Antibody Fv variants against a bacterial GIY-YIG domain-containing protein

The target, a bacterial GIY-YIG domain-containing protein: MEWQPCVYILASRRHGTLYVGVTSNLIGRLIQHREGLIPGFTSRYGVHRLVWYDVADTMEAAIHREKQLKRWNRDWKLRLIEEHNPGWDDLALGLGLPPVKESDT

The starting antibody Fv: VH: QVQLVQSGAEVKKPGSSVKVSCKASGGTISNNAIHWVRQAPGQGLEWMGIIVARLHFTYYNQRFKGRVTITADESTSTAYMELSSLRSEDTAVYYCARYEYNEELKYRLAVWGQGTLVTVSS VL: DIVMTQTPLSLSVTPGQPASISCRSSQSLLHRNGKTSLHWYLQKPGQSPQLLIYEVSNRFSGVPDRFSGSGSGTDFTLKISRVEAEDVGVYYCMQLSPITATFGQGTKLEIK

Predicted starting complex, target first:
């Protein structure tokens, strides 16, 4: 199956600027972010590194999780990321995507 | 370190199917893409497709025209490649491969399975 | 689809002499972020391919410094400053577009 509801967190760098998003096609959305095809916050601040994601059974569940994470304070998001990604690695590399240029933000 | 161990060699008749397994040890396959690549005798490497198990994501080289199916079992850390409607031209060594990312060195490992010879003959 | 073309397809080298292998892509591999996903593999006789150079010019762990990679855009080169007997095998360039991979035809290196 090619479509999977997901909630995800992008970062500009380790402990950098964070972005919480939701999609039904994580691979496609990451490509769009990395190609600069989505104008706005992530493009403006270079927030492209995939530092966390989770799958959901439905888009409704994914959207609920996204809203929850957006309400969390920063320290809670940092702990969530570091639970399984303590190095803040770009998880998109493991998904088969090419690396991104490192950000200074 | 992650190692990829593939199933043994197979001899198949034309028109049948083959399913090759690729088991990861020392790690999981859920969050890392697994690529499948084949090499016919005396020929170069040919990319067949990719799977990301956790995302239920697959993408195939269109040259195989729907004859290839790549699946995974996250509970056993095993990926599978099935090729149907076998032809003599499908005689090849089939490899699974993945790239790992390490924070300190960026690209510390590139891991390939040992290869699985599939022979298609009458 | 991106096509990768290697030249030469076969190379016979006297030990101690340099070798150079060219790889050309049908379109630029330079990503907007300044990165280029062009890699080189060596397949020694009877073995699985092994990563040699990643992202154009970075040697993988354990690769001798006589191997170097260079290039940009559509043109890439692998150089061996002094060929040794252990360098025999087939060299492949490979590009990784977003989720797909394409290999060059391979260059067989032999010792004269």
């Amino acid at each position: 199956m090619e479509w999977q509801p997901c909630v995800y967190i992008l970062a500009s760098r380790r402990h950098g600027t964070l972005y919480v998003g939701v999609t039904s096609n994580l691979i496609g959305r990451l490509i769009q972010h990395r190609e600069g095809l989505i104008p706005g916050f992530t493009s403006r601040y270079g927030v492209h590194r995939l530092v966390w994601y989770d799958v959901a059974d439905t888009m409704e569940a994914a959207i609920h999780r996204e809203k929850q994470l957006k309400r969390w304070n920063r320290d809670w998001k940092l702990r969530l990321i570091e639970e399984h990604n303590p190095g803040w690695d770009d998880l998109a590399l493991g998904l088969g995507l090419p690396p991104v240029k490192e950000s200074d933000t | 370190q992650v190692q990829l161990v593939q199933s043994g060699a197979e001899v198949k008749k034309p028109g049948s199917s083959v399913k090759v397994s690729c088991k990861a040890s020392g790690g999981t396959i859920s969050n890392n893409a697994i690529h499948w690549v084949r090499q016919a005798p005396g020929q170069g490497l040919e990319w067949m497709g990719i799977i990301v198990a956790r995302l239920h994501f697959t993408y195939y080289n269109q040259r195989f025209k729907g004859r290839v199916t790549i699946t995974a079992d996250e509970s056993t850390s095993t990926a599978y490649m099935e090729l149907s409607s076998l032809r003599s031209e499908d005689t090849a060594v089939y490899y699974c491969a993945r790239y790992e990312y390490n924070e300190e060195l960026k690209y510390r490992l590139a891991v390939w399975g040992q290869g699985t010879l599939v022979t298609v003959s009458s | 689809d991106i096509v990768m073309t290697q030249t030469p397809l076969s190379l016979s080298v006297t030990p101690g002499q340099p070798a150079s292998i060219s790889c050309r892509s049908s379109q630029s591999l330079l990503h907007r972020n300044g990165k280029t996903s062009l890699h080189w593999y060596l397949q020694k006789p009877g073995q699985s391919p092994q990563l040699l150079i990643y992202e154009v010019s970075n040697r993988f762990s354990g690769v001798p410094d006589r191997f170097s990679g260079s290039g940009s855009g559509t043109d890439f080169t692998l150089k061996i400053s002094r060929v040794e007997a252990e360098d025999v095998g087939v060299y492949y360039c490979m590009q990784l577009s977003p989720i797909t991979a394409t290999f060059g035809q391979g260059t067989k290196l032999e010792i004269k």

The site combines the target's helical residues Leu26, Ile27, Ile31 and Glu35, a strand bearing Tyr53 and Asp54, the N-terminus, and a stretch from Asp89 to Lys101. In the starting design, VH meets the strand, the N-terminus, Leu26, Ile27 and Leu93 to Leu95, while VL meets Ile31, Glu35 and Pro99 to Lys101.

All structures and binding outcomes here are computed predictions, not measurements. Numbering is sequential along each chain. Each mutant is made from and compared with the incumbent, the best design so far.

Is predicted binding increased, decreased or unchanged by VH glutamate 104 to proline?

Result: Increased, and this mutant becomes the incumbent. Neither residue makes steady contact with the target from this CDR-H3 position, although VH Phe57 gains packing against target Met1. Proline may favor a useful loop shape by restricting the backbone, but the contacts offer no direct explanation.

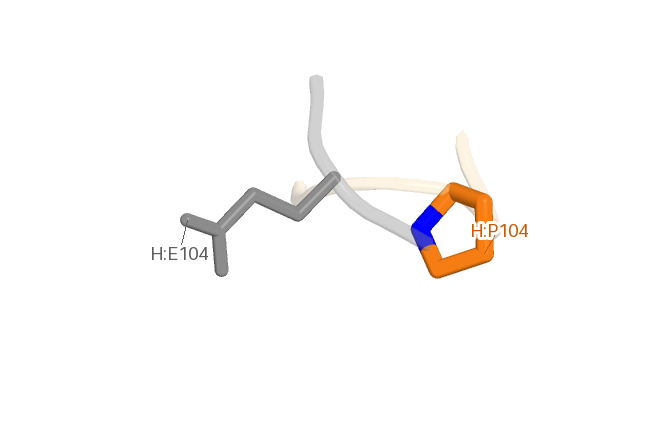
VH glutamate 104 to proline, with the old binder overlaid on the new pose, shows the old side chain in gray and the new in orange, with no target residue (blue in close-ups) near enough to draw. Only one of the repeated predictions is pictured each time, with dashes for its possible hydrogen bonds; a bond that most other predictions lack is treated as absent in the text.

Would you expect VH asparagine 31 to aspartate, with VH arginine 54 to proline, to loosen the binder's hold?

Result: Yes, the predicted hold loosens greatly, and the incumbent stays. VH Asn31 hydrogen-bonds to target Tyr53, while VH Arg54 forms a salt bridge with target Asp54 and rests against Val55. The mutant cannot be placed reliably. Removing a positive charge and adding a negative one near an acidic strand is plausibly costly, though neither substitution is isolated.

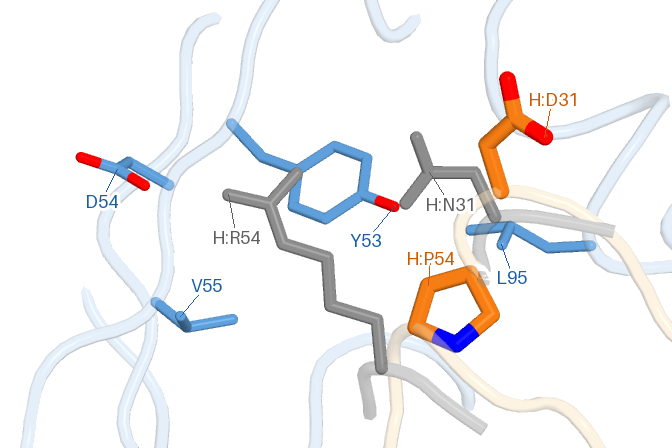
VH asparagine 31 to aspartate and arginine 54 to proline, overlaid on the earlier pose beside target Tyr53, Asp54 and Val55.

Should you expect VL serine 37 to tyrosine, with VL isoleucine 99 to leucine, to leave binding intact or change it?

Result: Change it, much for the better in the prediction, and both are carried forward. VL Ser37 only grazes target Pro98, whereas tyrosine packs against Pro98 and Pro99. VL Ile99 brushes target Ile27 and Gly96, whereas leucine settles against both, reaches Leu97 and makes a backbone-to-backbone hydrogen bond with Gly96. Aromatic rings suit proline surfaces, and leucine's more distant branch point may allow a closer fit, so either could contribute. The gain comes despite lost packing of VH Tyr101 on target Gly94 and VL Pro98 on target Ile31.

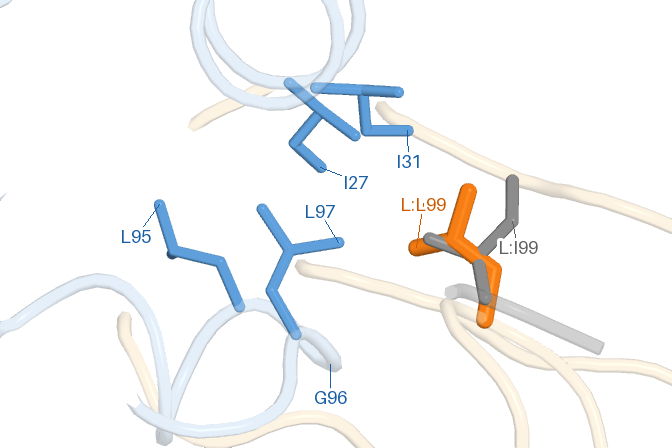
VL isoleucine 99 to leucine, with target Ile27, Gly96 and Leu97.

What does VL arginine 32 to tyrosine, with VL proline 98 to valine, do to binding?

Result: It sharply weakens predicted binding, and neither is kept. In the incumbent, VL Arg32 hydrogen-bonds to the backbone of target Arg34 and Glu35, and VL Pro98 lies against target Pro98. A rigid ring may fit poorly where the flexible arginine sits, but with two substitutions and no dependable pose, the cause is uncertain.

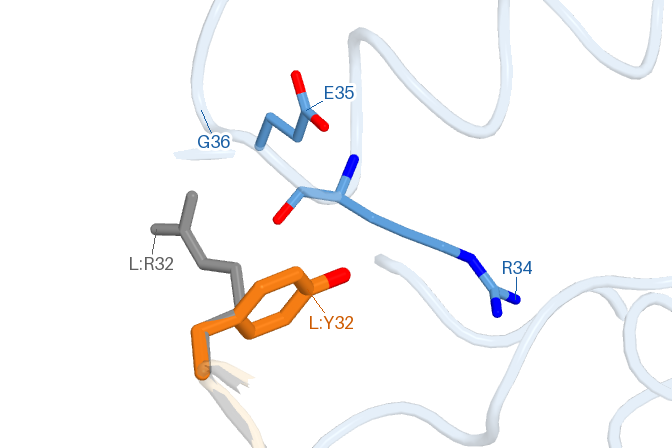
VL arginine 32 to tyrosine, overlaid on the earlier pose beside target Arg34, Glu35 and Gly36.

How would you classify binding after VH arginine 54 to tyrosine: increased, decreased or unchanged?

Result: Decreased, by a large predicted margin, so the incumbent stands. This CDR-H2 arginine leans on target Tyr53 and pairs with Asp54. Tyrosine cannot supply the positive charge, so losing the salt bridge is a likely reason, although the mutant yields no trustworthy complex to inspect.

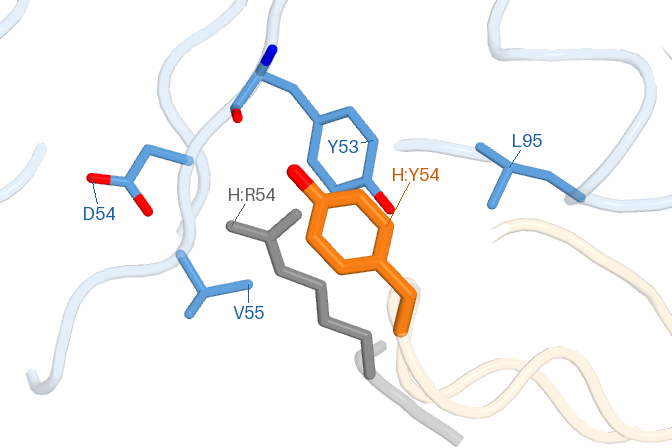
VH arginine 54 to tyrosine, overlaid on the earlier pose beside target Tyr53, Asp54 and Val55.

Would you expect VH tyrosine 99 to proline, with VL tyrosine 37 to glycine, to loosen the hold?

Result: Yes, the modeled hold is far looser, and both are dropped. VH Tyr99 packs against target Gly96, while proline merely skims Leu93 and Gly94. Glycine at VL 37 gives up the ring's contact with target Pro98 and Pro99. Packing shifts elsewhere too, with target Gly96 gaining VH Tyr107 and losing VL Leu99. Uncovering the target's prolines probably hurts, and the new proline may also distort the base of CDR-H3.

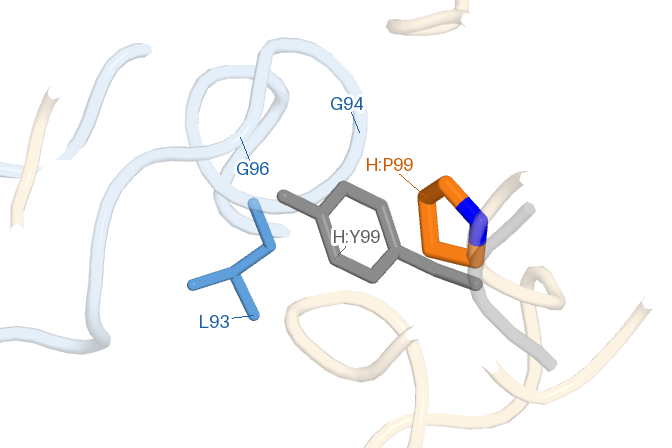
VH tyrosine 99 to proline, with target Leu93, Gly94 and Gly96.

Should VH leucine 55 to tyrosine, with VH tyrosine 99 to asparagine, leave binding intact or change it?

Result: Change it, much for the worse in the prediction, and the incumbent remains. VH Leu55 sits on a hydrophobic patch of target Leu26, Ile27 and Leu95, and VH Tyr99 covers target Gly96. The mutant's placement is uncertain. Tyrosine may be too bulky for the patch, but the asparagine could share the blame.

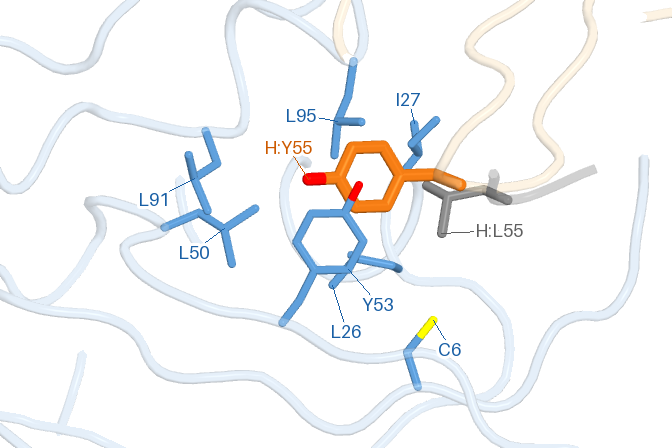
VH leucine 55 to tyrosine, overlaid on the earlier pose beside target Leu26, Ile27, Tyr53 and Leu95.

What does VH leucine 105 to glutamine, with VL arginine 32 to serine, do to binding?

Result: Nothing notable; predicted binding holds steady, and the incumbent is retained. Glutamine preserves leucine's packing on target Leu93 and adds a hydrogen bond to the Gly94 backbone. Serine loses arginine's contacts with target Arg34 and Glu35, while VH Tyr107 gains packing and a hydrogen bond at target Gly96. These changes may cancel, or each may matter little.

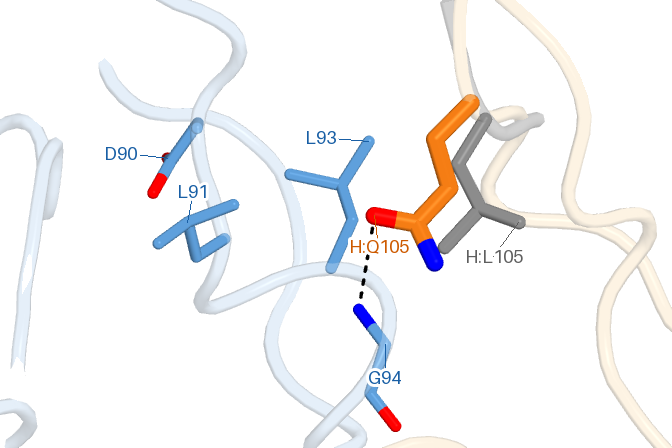
VH leucine 105 to glutamine, with target Leu93 and Gly94.

Is binding increased, decreased or unchanged by VH arginine 54 to tyrosine together with VH leucine 105 to methionine?

Result: Decreased, steeply in the prediction, and neither is adopted. The incumbent has VH Arg54 paired with target Asp54 and VH Leu105 against target Leu93; the mutant has no reliable bound arrangement. The tyrosine alone already causes a large loss, and methionine does not rescue it.

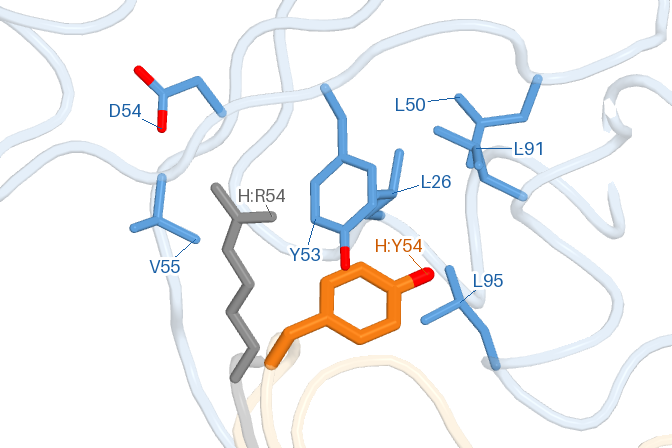
VH arginine 54 to tyrosine, overlaid on the earlier pose beside target Tyr53, Asp54, Val55 and Leu95.

Would you expect VH asparagine 32 to leucine to loosen the hold?

Result: Yes, the predicted hold loosens greatly, so asparagine stays. This CDR-H1 residue has only glancing contact with target Gly94, yet the leucine mutant cannot be positioned with confidence. The contacts do not explain so large an effect.

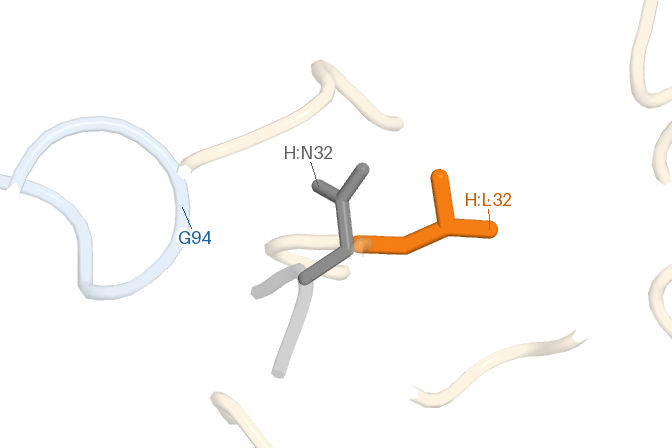
VH asparagine 32 to leucine, overlaid on the earlier pose beside target Gly94.

Should you expect VH asparagine 32 to tyrosine, with VL asparagine 33 to aspartate, to leave binding intact or change it?

Result: Leave it about intact, as modeled, with no change of incumbent. Tyrosine grazes target Gly94 just as asparagine does. VL Asn33 hydrogen-bonds to the backbone of target Pro99 and touches Lys101, while aspartate packs against Val100 instead. Since tyrosine is tolerated at VH 32 in this pairing, bulk alone seems unlikely to explain the loss with leucine.

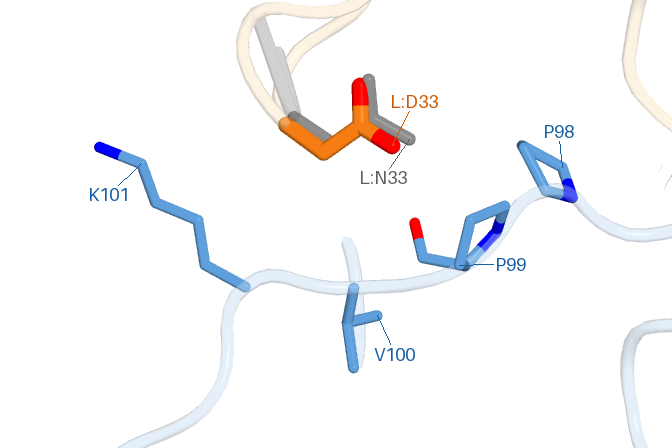
VL asparagine 33 to aspartate, with target Pro99, Val100 and Lys101.

What does VL leucine 29 to serine, with VL proline 98 to valine, do to binding?

Result: Very little; computed binding is about level, and neither is carried forward. VL 29 has no lasting target contact in either form. Valine keeps proline's contact with target Pro98 and adds Ile31, while VL Leu99 loses its packing on target Leu97. Tolerance of valine here casts suspicion on VL Tyr32, its partner in the earlier mutant.

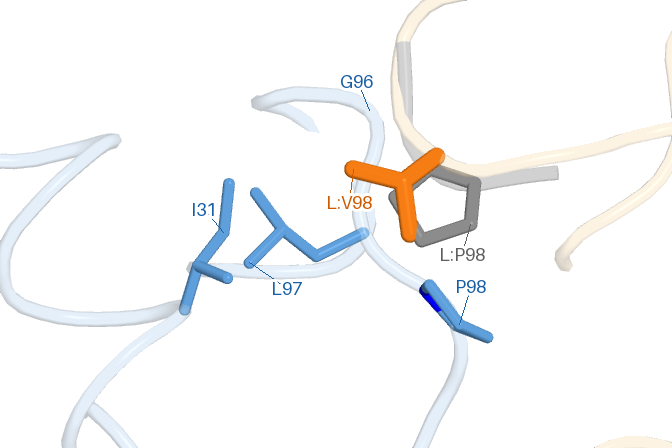
VL proline 98 to valine, with target Ile31, Leu97 and Pro98.

How would you classify binding after VH tyrosine 99 to leucine and VH tyrosine 101 to proline: increased, decreased or unchanged?

Result: Increased in the prediction, making this the incumbent. At VH 99, tyrosine's contact with target Gly96 gives way to leucine's hydrophobic contact with Leu93. Neither residue at VH 101 touches the target steadily. Meanwhile VH Tyr107 comes to rest on target Gly96 and hydrogen-bonds to its backbone. Together the substitutions may seat CDR-H3 better along this stretch.

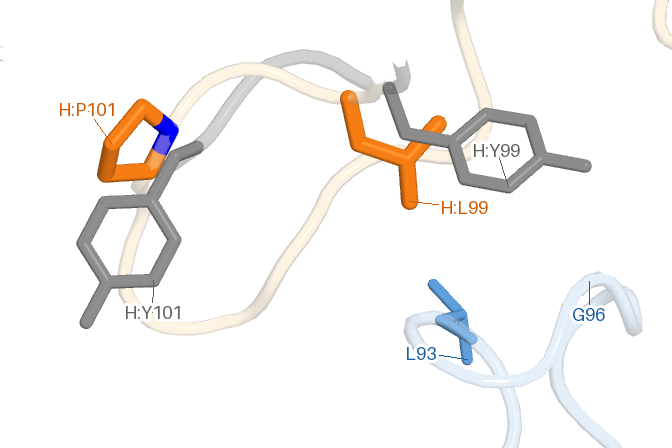
VH tyrosine 99 to leucine and tyrosine 101 to proline, with target Leu93 and Gly96.

Would you expect VH tyrosine 107 to phenylalanine, with VL arginine 32 to lysine, to loosen the hold?

Result: No, the predicted hold is essentially unchanged, and the incumbent stays. Phenylalanine keeps the ring against target Gly96, Leu97 and Pro98 but loses the hydrogen bond to Gly96. Where VL Arg32 now only packs against target Glu35, lysine forms a salt bridge with it and hydrogen-bonds to the Arg34 backbone. The tyrosine hydroxyl may be dispensable, or lysine may make up for it.

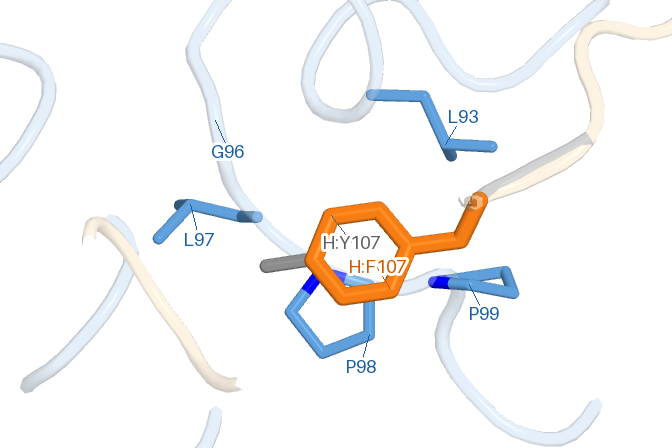
VH tyrosine 107 to phenylalanine, with target Gly96, Leu97 and Pro98.

Should VH proline 101 to tyrosine, with VL arginine 32 to serine, leave binding intact or change it?

Result: Change it, for the worse as modeled, so neither is kept. Unlike proline, tyrosine packs against target Asp89, Leu91, Leu93 and Gly94. VH Asn31 also gains a hydrogen bond to target Tyr53, and VH Tyr107 reaches target Leu93. However, serine gives up arginine's contact with target Glu35, and VL Asn33 leaves target Val100. Added contacts evidently need not improve a prediction.

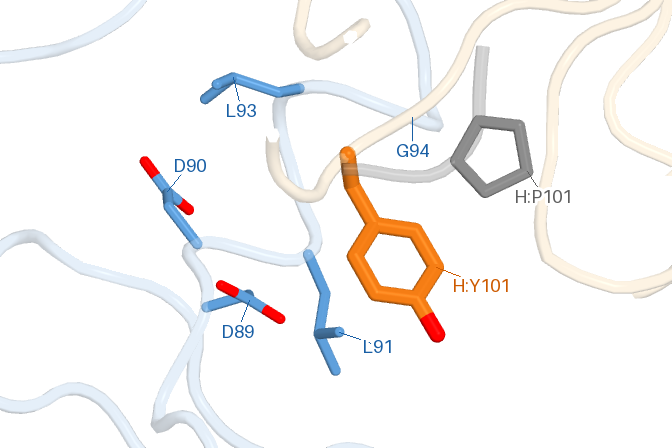
VH proline 101 to tyrosine, with the old binder overlaid on the new pose beside target Asp89, Leu91, Leu93 and Gly94.

What does VH asparagine 31 to isoleucine, with VH leucine 55 to isoleucine, do to binding?

Result: It weakens predicted binding, and the incumbent stands. VH 31 only brushes the target either way. At VH 55, isoleucine keeps target Ile27 and gains Tyr53 but loses Leu26 and Leu95. Next door, VH His56 trades packing on target Glu2 for a hydrogen bond to Gln4. Leucine's shape probably suits the hydrophobic patch better, though the pairing leaves this unproven.

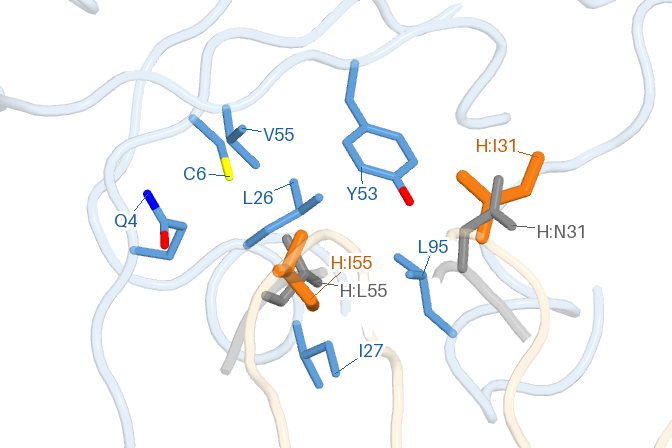
VH asparagine 31 to isoleucine and leucine 55 to isoleucine, with target Leu26, Ile27, Tyr53 and Leu95.

Is binding increased, decreased or unchanged by VL arginine 32 to serine alone?

Result: About unchanged in the prediction, and the incumbent remains. Arginine's packing on target Glu35 gives way to a faint touch on Lys101, and VH His56 loses its packing on target Glu2. Because serine alone costs little, the loss when it accompanies VH proline 101 to tyrosine probably stems from removing that proline, perhaps through loop shape.

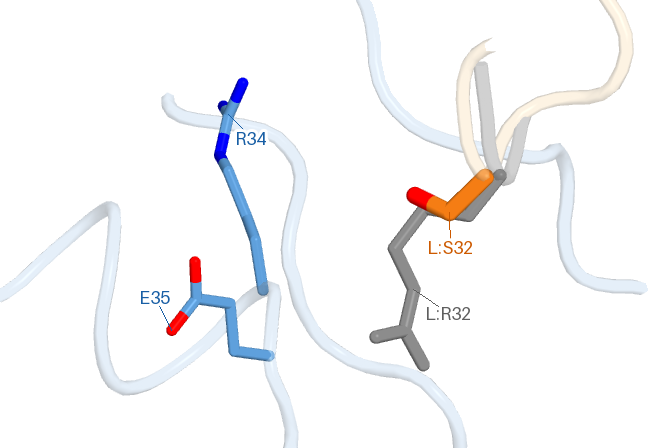
VL arginine 32 to serine, with target Arg34 and Glu35.

The best design overall combines VH tyrosine 99 to leucine, tyrosine 101 to proline and glutamate 104 to proline with VL serine 37 to tyrosine and isoleucine 99 to leucine. It is predicted to bind far better than the start, and its interface is modeled with confidence.

Its sequence: VH: QVQLVQSGAEVKKPGSSVKVSCKASGGTISNNAIHWVRQAPGQGLEWMGIIVARLHFTYYNQRFKGRVTITADESTSTAYMELSSLRSEDTAVYYCARLEPNEPLKYRLAVWGQGTLVTVSS VL: DIVMTQTPLSLSVTPGQPASISCRSSQSLLHRNGKTYLHWYLQKPGQSPQLLIYEVSNRFSGVPDRFSGSGSGTDFTLKISRVEAEDVGVYYCMQLSPLTATFGQGTKLEIK

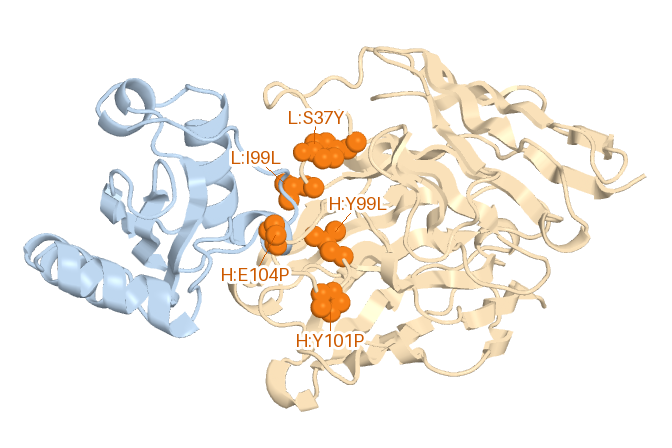
The whole final complex, with the target in pale blue, the binder in pale orange and side chains that differ from the start as orange spheres.

Against this target, the predictions favor close, largely nonpolar coverage from Leu93 to Pro99. VH Leu99 and VH Leu105 meet target Leu93, an aromatic ring at VH 107 covers target Gly96 to Pro98, VL Tyr37 lies on the two target prolines, and VL Leu99 spans target Ile27, Gly96 and Leu97. Backbone hydrogen bonds join VH Ala33 to target Gly94 and VL Leu99 to target Gly96. In CDR-H2, they favor the positive VH Arg54 opposite target Asp54, and VH Leu55 on the target's Leu26, Ile27 and Leu95 patch. Prolines at VH 101 and 104 are also favored, possibly for shaping CDR-H3.

The predictions argue against tyrosine at VH 54 and leucine at VH 32, each tested alone. On the less certain evidence of paired substitutions, they also disfavor proline at VH 54 or 99, tyrosine or isoleucine at VH 55, glycine at VL 37 and tyrosine at VL 32. They leave room for serine at VL 32 and, in the pairings tried, for lysine there, glutamine at VH 105 and aspartate at VL 33.